# Designing a minibinder for the exposed strands of LptC

The edge of a β-sheet poses two chemical problems at once. Its backbone offers hydrogen bonds only to a partner held in the right register, while the side chains around it mix greasy groups with charged ones that are costly to pull out of water. The target here was such a site on the LPS export ABC transporter periplasmic protein LptC from Candidatus Ornithospirochaeta, and the binder was a 74-residue miniprotein. Every structure and binding outcome below came from computation, not experiment.

Target sequence: MRKLLLIALSLLLITSCSFRSGDEESHEKAVLPDIILENADYTLGQRDENPIYINSTRMTFFSHDHKAIVENISFTSYNDDGSIAVEGSAGHGEIDTDSRTMNLSGGVSLKASSGDMMIEAESLIFDSENGEIEADGNVRVSSEDGVFAGTGFRGDLLEEVYAFRTITEGVFEL

Starting binder: MKLLVPKNGEIDEKAFFKKLLKKLEEAKKKGKVDFDVEEDDDGLLEIEVESKSGKTYVFRELDDDYLTIKPKKQ

Here is the predicted structure of the unmutated complex.
Amino acid sequence: MRKLLLIALSLLLITSCSFRSGDEESHEKAVLPDIILENADYTLGQRDENPIYINSTRMTFFSHDHKAIVENISFTSYNDDGSIAVEGSAGHGEIDTDSRTMNLSGGVSLKASSGDMMIEAESLIFDSENGEIEADGNVRVSSEDGVFAGTGFRGDLLEEVYAFRTITEGVFEL
Amino acid sequence: MKLLVPKNGEIDEKAFFKKLLKKLEEAKKKGKVDFDVEEDDDGLLEIEVESKSGKTYVFRELDDDYLTIKPKKQ
């Protein structure tokens, strides 16, 4: 009698715990960030040969999704000789920390320091692993030698190749 | 000198390339520039030209309807 009563009481407690945990915690936690950093310094791809050094005023990390949301981002990468390879900034970004892809918006500026070319757009996607850029909106590429702007943009910052499907501005200094 | 000025909004890559070539030919006749043009078997063009700063630029047509711009290091 007493041993059966204790077993029955233990089973009720286990059932109670499972019921509560199943409904409320998983549903609410799905929308919350894991980590919020203020005035963040972060290294993207720290174990890779060419890491990206990031500064932002706020970085919100969703580690389960390998995703970070950044506000007022600036970033830099370096060549093997320690010179700056790429530098950029944006008002807002979404970073996939596994692929190192950056979805940037709120006024984007990129510069390949070896080439003096500046890339400006409202938004673009930067593949920091390969130095590749895509944008659907208008992109402006400029240097001391001219300005080219258009849509259907693709760029390669390592090879310094910039491609447009449609051109809206073209100036070249001879 | 402005060589590449869209007058009525946007132009596609082929129209831009033709305007670029025409402007460069006009400038060459005036003795202001020299440039090289190559054509591949598909009729796609490549222009190589030196800018005012002395940097070489390559302008290419691509099969997938893209104009590419490549500054070369000296």

Residue numbers up to 74 refer to the binder, and those above 100 to the target. In the starting model, the binder's first strand lay along target G170 and V171, and its fifth strand paired with Y162 and F164. Binder side chains covered target F148 and F172, and several hydroxyls met the acidic loop at E144 and D145. Each variant was made from the best design at that point, called the parent.

## The loop after the first strand

Under D12N, predicted binding to the target was worse. In this binder loop, the aspartate had only grazed target R165, T166 and I167, and the asparagine stayed at the fringe of R165 and T166. Losing a negative charge near the arginine may have mattered. However, the first strand gained contacts, including a salt bridge from K2 to target E173, so the contacts did not readily explain the result. The parent was kept.

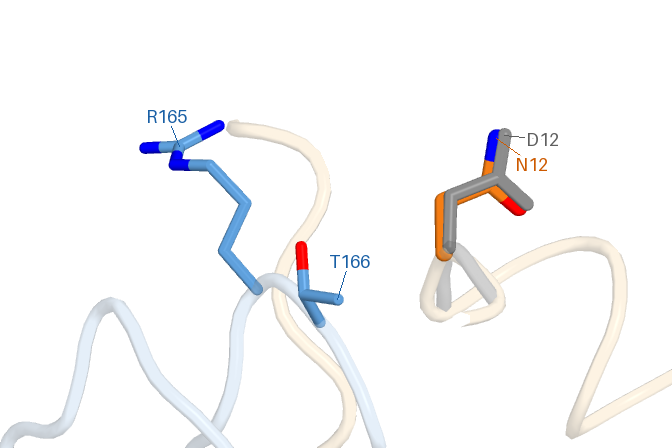
D12N beside target R165 and T166, with the old side chain in gray, the new one in orange and target residues in blue. Each close-up shows one of several predicted models, with close polar atoms joined by dashes; the text goes by what most predictions agree on, which may be fewer bonds.

The G9F/E10F variant, set against the parent, was modelled to bind more weakly and was dropped. F9 remained as peripheral to target I167 and T168 as the glycine had been, and F10 rested on T166 just as the glutamate had. The rings found no new partners, and replacing a glycine may also have strained the loop.

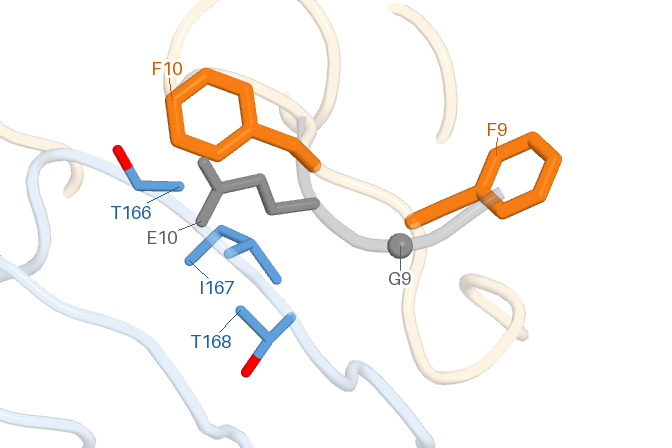
G9F and E10F with target T166, I167 and T168.

## The arginine patch and the acidic loop

Versus the parent, the Y66L variant was predicted to be much the weaker binder. From the binder's fifth strand, the tyrosine had lain across target R154, A163, F164 and R165. Leucine kept the other contacts but lost R154, which suggested that a short, branched side chain could not span this patch.

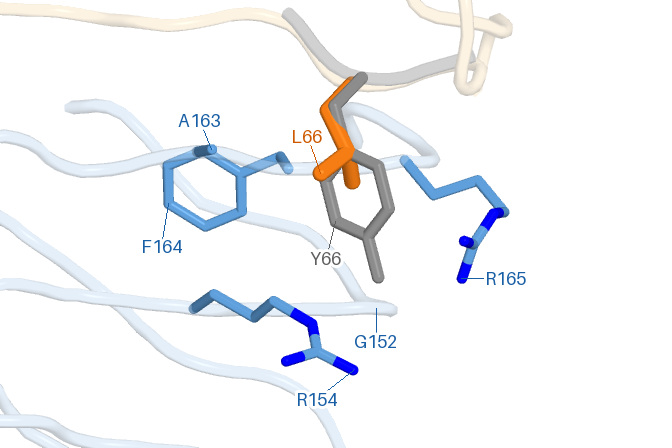
Y66L with target R154, A163, F164 and R165.

In comparison to the parent, the binder carrying E13Y and D64S showed a large loss of computed affinity. E13, in the first helix, had made a backbone-to-backbone hydrogen bond with target R165. The tyrosine instead leaned on R165 and bonded to the backbone of F164 and R165. Meanwhile, loop residue 64 lost its own backbone hydrogen bond to R165. Removing two acidic groups near an arginine was a plausible cost, though neither mutation was tested alone.

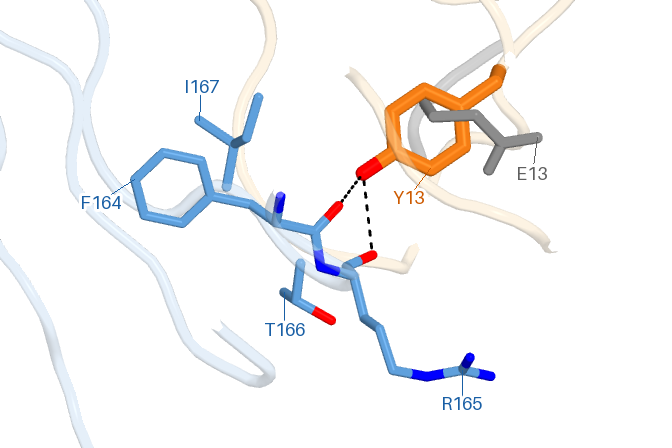
E13Y with target F164, R165, T166 and I167, the old binder superimposed on the new pose.

Y57E, applied to the still unchanged starting design, yielded a far looser predicted binder. The tyrosine, on the fourth strand, had hydrogen-bonded to target S143 and D145 while its ring lay against D145 and F172. With glutamate there, the binder could not be placed reliably. The likely trouble was a carboxylate next to D145, together with the loss of aromatic cover for F172.

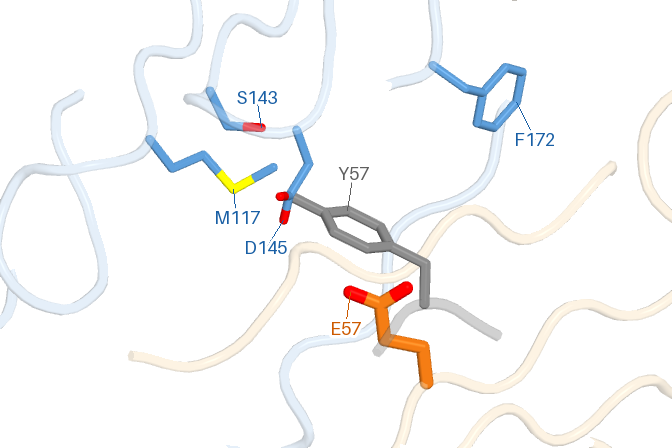
Y57E with target M117, S143, D145 and F172.

Under Y66M, predicted binding was better, and this variant became the parent. Methionine touched the same target residues as tyrosine, including the R154 that leucine had missed. Since the partners were unchanged, they did not explain the gain. One reading was that a long, flexible, unbranched chain fitted more comfortably along the aliphatic stems of the arginines.

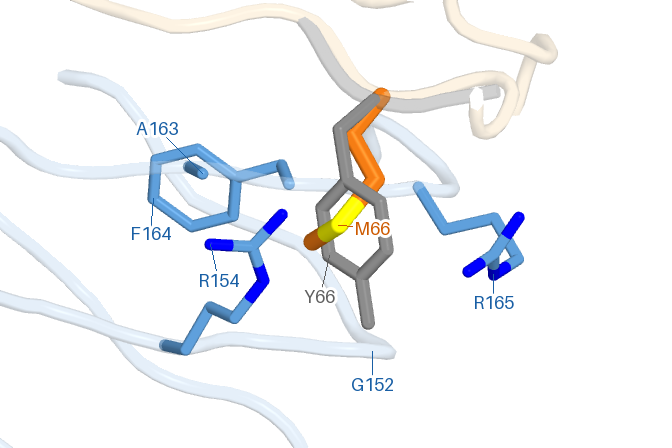
Y66M with target R154, A163, F164 and R165.

The E10K/S51K variant, set against this new parent, was computed to bind far more weakly. E10 had rested on target T166, while S51, on the third strand, had hydrogen-bonded to D145 and sat against F172. The variant had no dependable binding geometry. Lysine near an aspartate looks attractive on paper, but it may not have fitted the space that serine filled, and E10K could have contributed too.

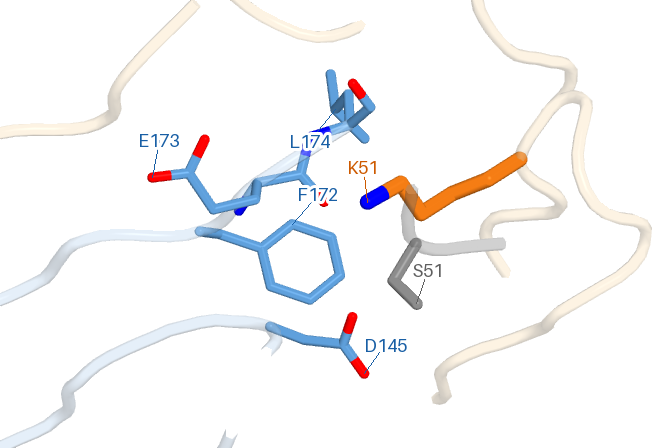
S51K with target D145, F172, E173 and L174, the variant superimposed on the earlier design's pose.

## The paired strands and the hydrophobic centre

Versus the parent, the L67A/I69H variant was probably the weaker binder, by prediction. These fifth-strand residues had paired through their backbones with target F164 and Y162, respectively, and I69 had nestled against F148 and F164. Neither replacement held a steady contact. The binder shifted, bringing K55 against target M117 and E160 but breaking the backbone bonds from I11 to I167 and from E13 to R165. The original hydrophobic side chains may therefore have helped hold the strand in register.

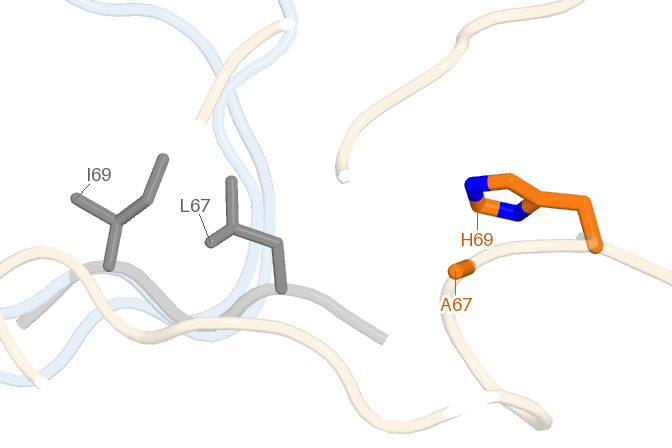
L67A and I69H, with the old binder superimposed on the new pose and no target residue near enough to draw.

In comparison to the parent, the binder carrying P6Y and L24R showed a large drop in predicted affinity. P6, on the first strand, had only brushed target T168, and L24, in the first helix, had made hydrophobic contact with L174. No reliable complex emerged for the variant. A charge in place of the leucine or a bulky ring at position 6 could each have been responsible.

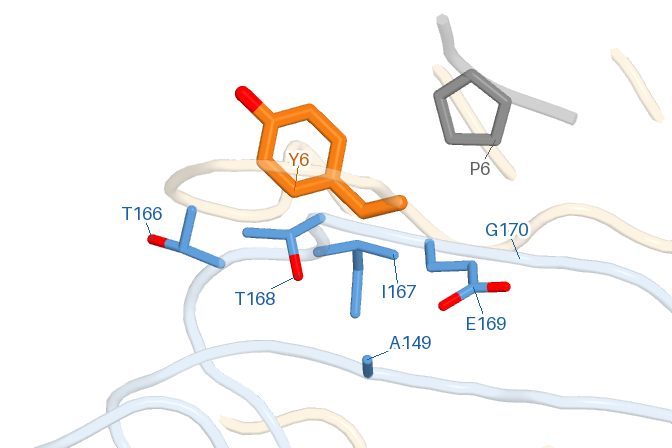
P6Y with target I167, T168, E169 and G170, the variant superimposed on the earlier design's pose.

Y57W, applied to the same parent, yielded a looser binder in the model and was set aside. The indole kept contact with target D145 and F172 and extended to M117 and F148. However, the tyrosine's hydrogen bonds to S143 and D145 disappeared, as did the contact between binder L24 and target L174. The broader hydrophobic coverage apparently did not repay those losses.

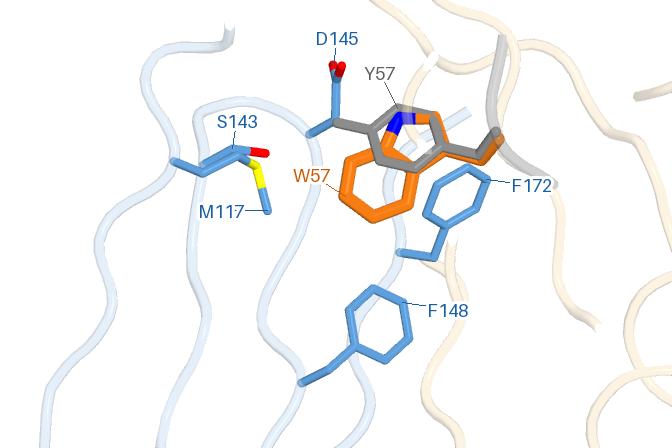
Y57W with target M117, S143, D145, F148 and F172.

Under K2P and I11V together, predicted binding improved, and both were carried forward alongside M66. K2 had lain against target V171, whereas the proline only skimmed G170. In the loop, valine preserved the backbone hydrogen bond that isoleucine had made with target I167. No new contact accounted for the gain. Proline may have stiffened the start of the first strand, but the credit could not be assigned to either mutation.

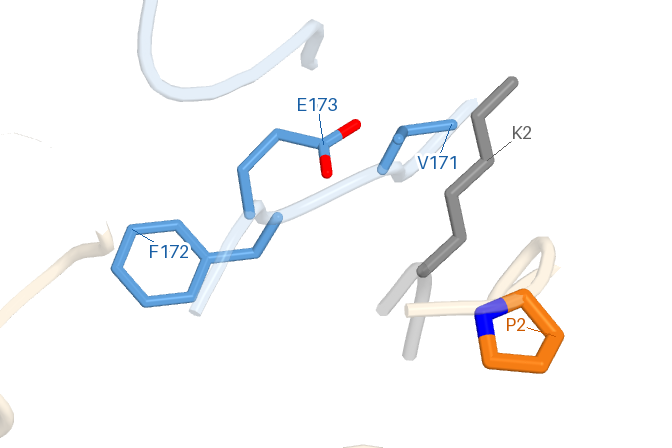
K2P with target V171, F172 and E173.

The F16Y/M66F variant, set against the updated parent, was expected to bind far more weakly. From the first helix, F16 had touched target F148, I167 and G170, and the tyrosine lost F148. F66 retained all of methionine's partners. A hydroxyl may have been unwelcome in the nonpolar centre, or a rigid ring may have suited the arginine patch less well than methionine did.

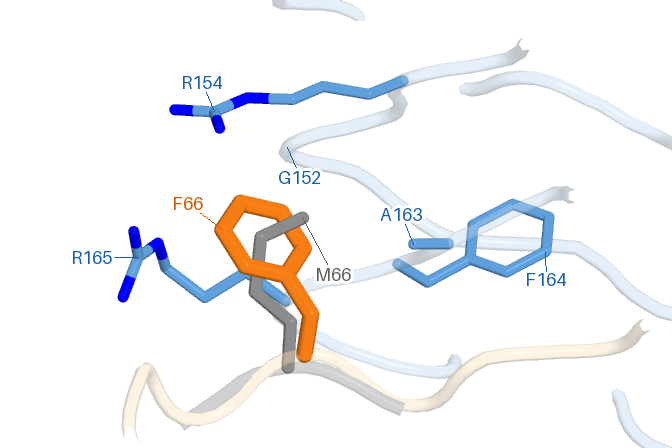
M66F with target R154, A163, F164 and R165.

## The binder's third strand and the adjoining loop

Versus the parent, the S51T variant was predicted to be a much weaker binder. Threonine kept serine's hydrogen bond to target D145 and its contact with F172. The losses appeared elsewhere: binder K52 gave up its backbone bond to E173, L24 left L174, and E10 left T168. This suggested a site so snug that one extra methyl group disturbed the surrounding interface.

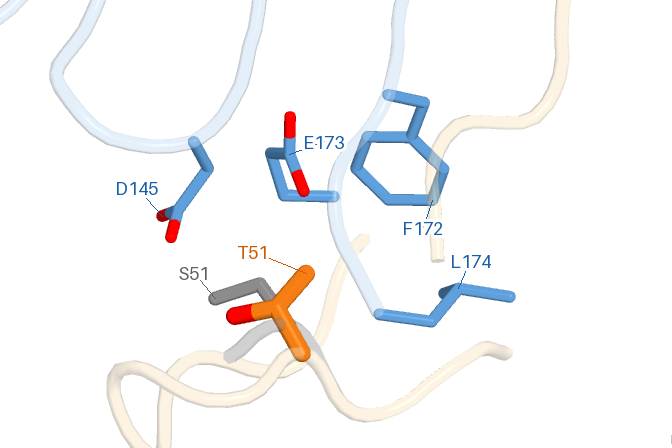
S51T with target D145, F172, E173 and L174.

In comparison to the parent, the binder carrying S53Y and T68S showed a loss of modelled affinity. Loop residue S53 had hydrogen-bonded to target E144 and D145, whereas tyrosine lay against them and E173 without those bonds. On the fifth strand, serine scarcely reached V161 and A163, which threonine had contacted. Either the lost polar bonds or the lost packing could have caused the decline.

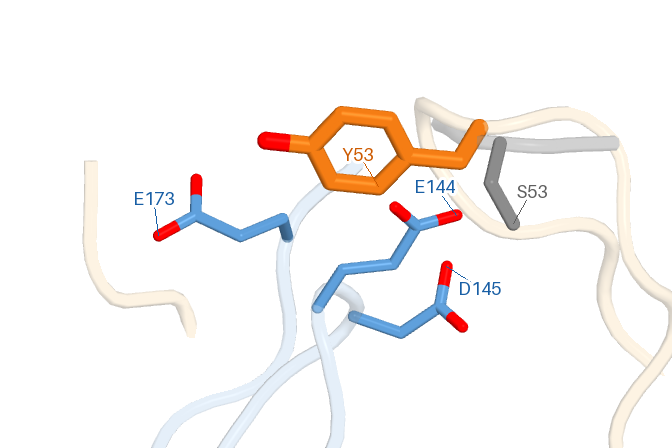
S53Y with target E144, D145 and E173.

E50V, applied to this binder, yielded looser predicted binding, so the parent again stood. Both side chains at this third-strand position made only glancing contact with target L174, and the contacts offered no explanation for the difference.

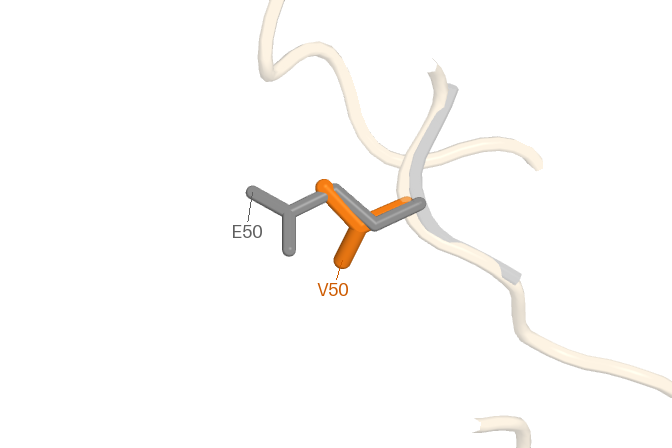
E50V, with no target residue near enough to draw.

## The target's C-terminal strand and its surroundings

Under P6L and Y57W, computed binding was better, and the pair entered the parent. P6 had no steady contact by this stage, but leucine settled against target I167 and T168 and made a backbone hydrogen bond with G170. Unlike proline, leucine has a backbone NH to donate. Pairing also spread along the first strand, with binder M1, L3 and V5 bonding to target L174, F172 and G170, although L24 lost touch with L174.

W57 again covered target M117, D145, F148 and F172. It lacked tyrosine's bond to S143, but this time it hydrogen-bonded to D145. Because Y57W alone had been unfavorable, the extended strand pairing was a tempting explanation. Still, P6L was never tested alone and the parent had changed in between, so the mutations may have depended on each other.

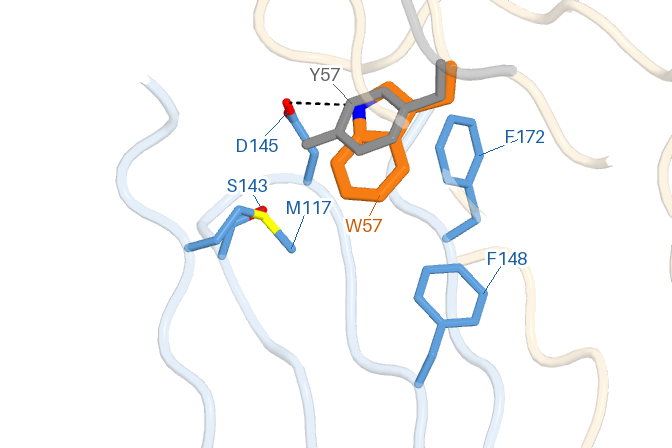
Y57W with target M117, S143, D145, F148 and F172.

The K52L/D65G variant and its parent were predicted to bind about equally, and the parent was retained. Loop residue K52 had bonded to the backbone of target E173 and lain against E173 and L174, whereas leucine made no lasting contact. Position 65 stayed marginal to F164 and R165. Binder S51 lost its hold on D145 and V49 left F172, but M1 and P2 picked up E173 and L20 reached F172. These exchanges may have roughly cancelled.

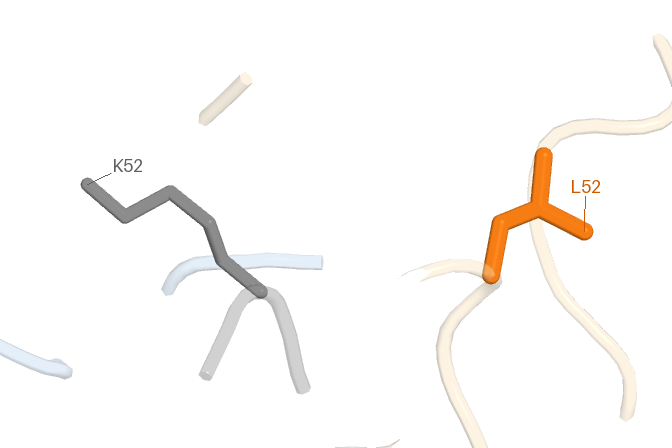
K52L, with the old binder superimposed on the new pose and no target residue near enough to draw.

Versus the parent, the K7E/G9E variant was modelled as about an equally good binder, and it was not adopted. Both loop positions stayed on the outskirts of the interface near target T168, where the new charges could presumably remain in water. Elsewhere, binder M1 and P2 gained contact with E173 and L20 with F172, while F16 left G170, V49 left F172 and S51 lost its bond to D145.

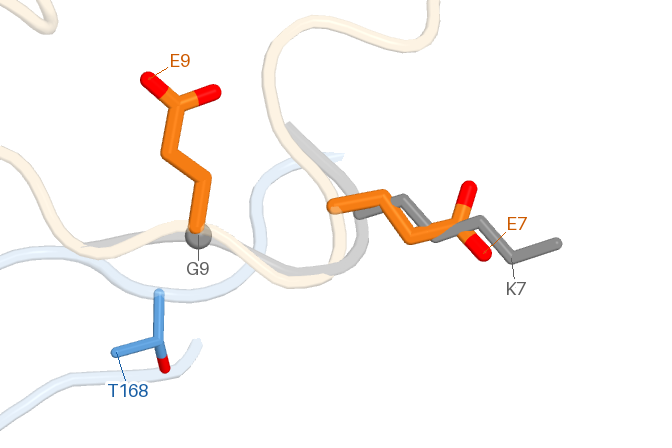
K7E and G9E with target T168.

## What this site wants from a binder

The best design overall carried K2P, P6L, I11V, Y57W and Y66M. It was predicted to bind far better than the starting design, and its interface was modelled with confidence.

Final binder: MPLLVLKNGEVDEKAFFKKLLKKLEEAKKKGKVDFDVEEDDDGLLEIEVESKSGKTWVFRELDDDMLTIKPKKQ

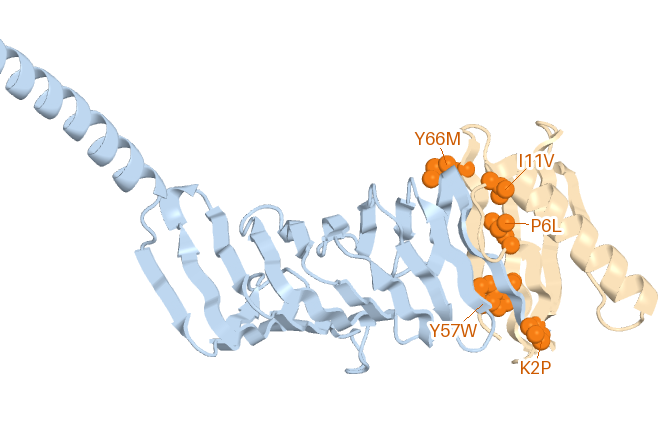
The whole final complex, with the target in pale blue, the binder in pale orange and side chains that differ from the start as orange spheres.

The predictions favored backbone pairing on both sides of a hydrophobic centre. The binder's first strand, with leucine at position 6, ran along target G170 to L174, while L67 and I69 paired with F164 and Y162. Binder F16, W57, F59 and I69 supplied hydrophobic cover around target F148 and F172. Position 57 did best with an aromatic ring that also hydrogen-bonded to D145, and tryptophan was favored only in the design that also carried L6.

At the polar margins, the models preferred small hydroxyl side chains at binder positions 51 and 53, facing the acidic loop. They also preferred a flexible methionine at 66, long enough to reach target R154. Acidic residues near R165 appeared worth keeping, and D64 formed a salt bridge with R154 in the final model.

The clearest predicted liabilities were glutamate at 57, leucine at 66 and even the modest extra bulk of threonine at 51. With less certainty, because the mutations came in pairs, the predictions also argued against more polar residues at 16, 24 and 69, and against aromatic rings at loop positions 9, 10 and 53.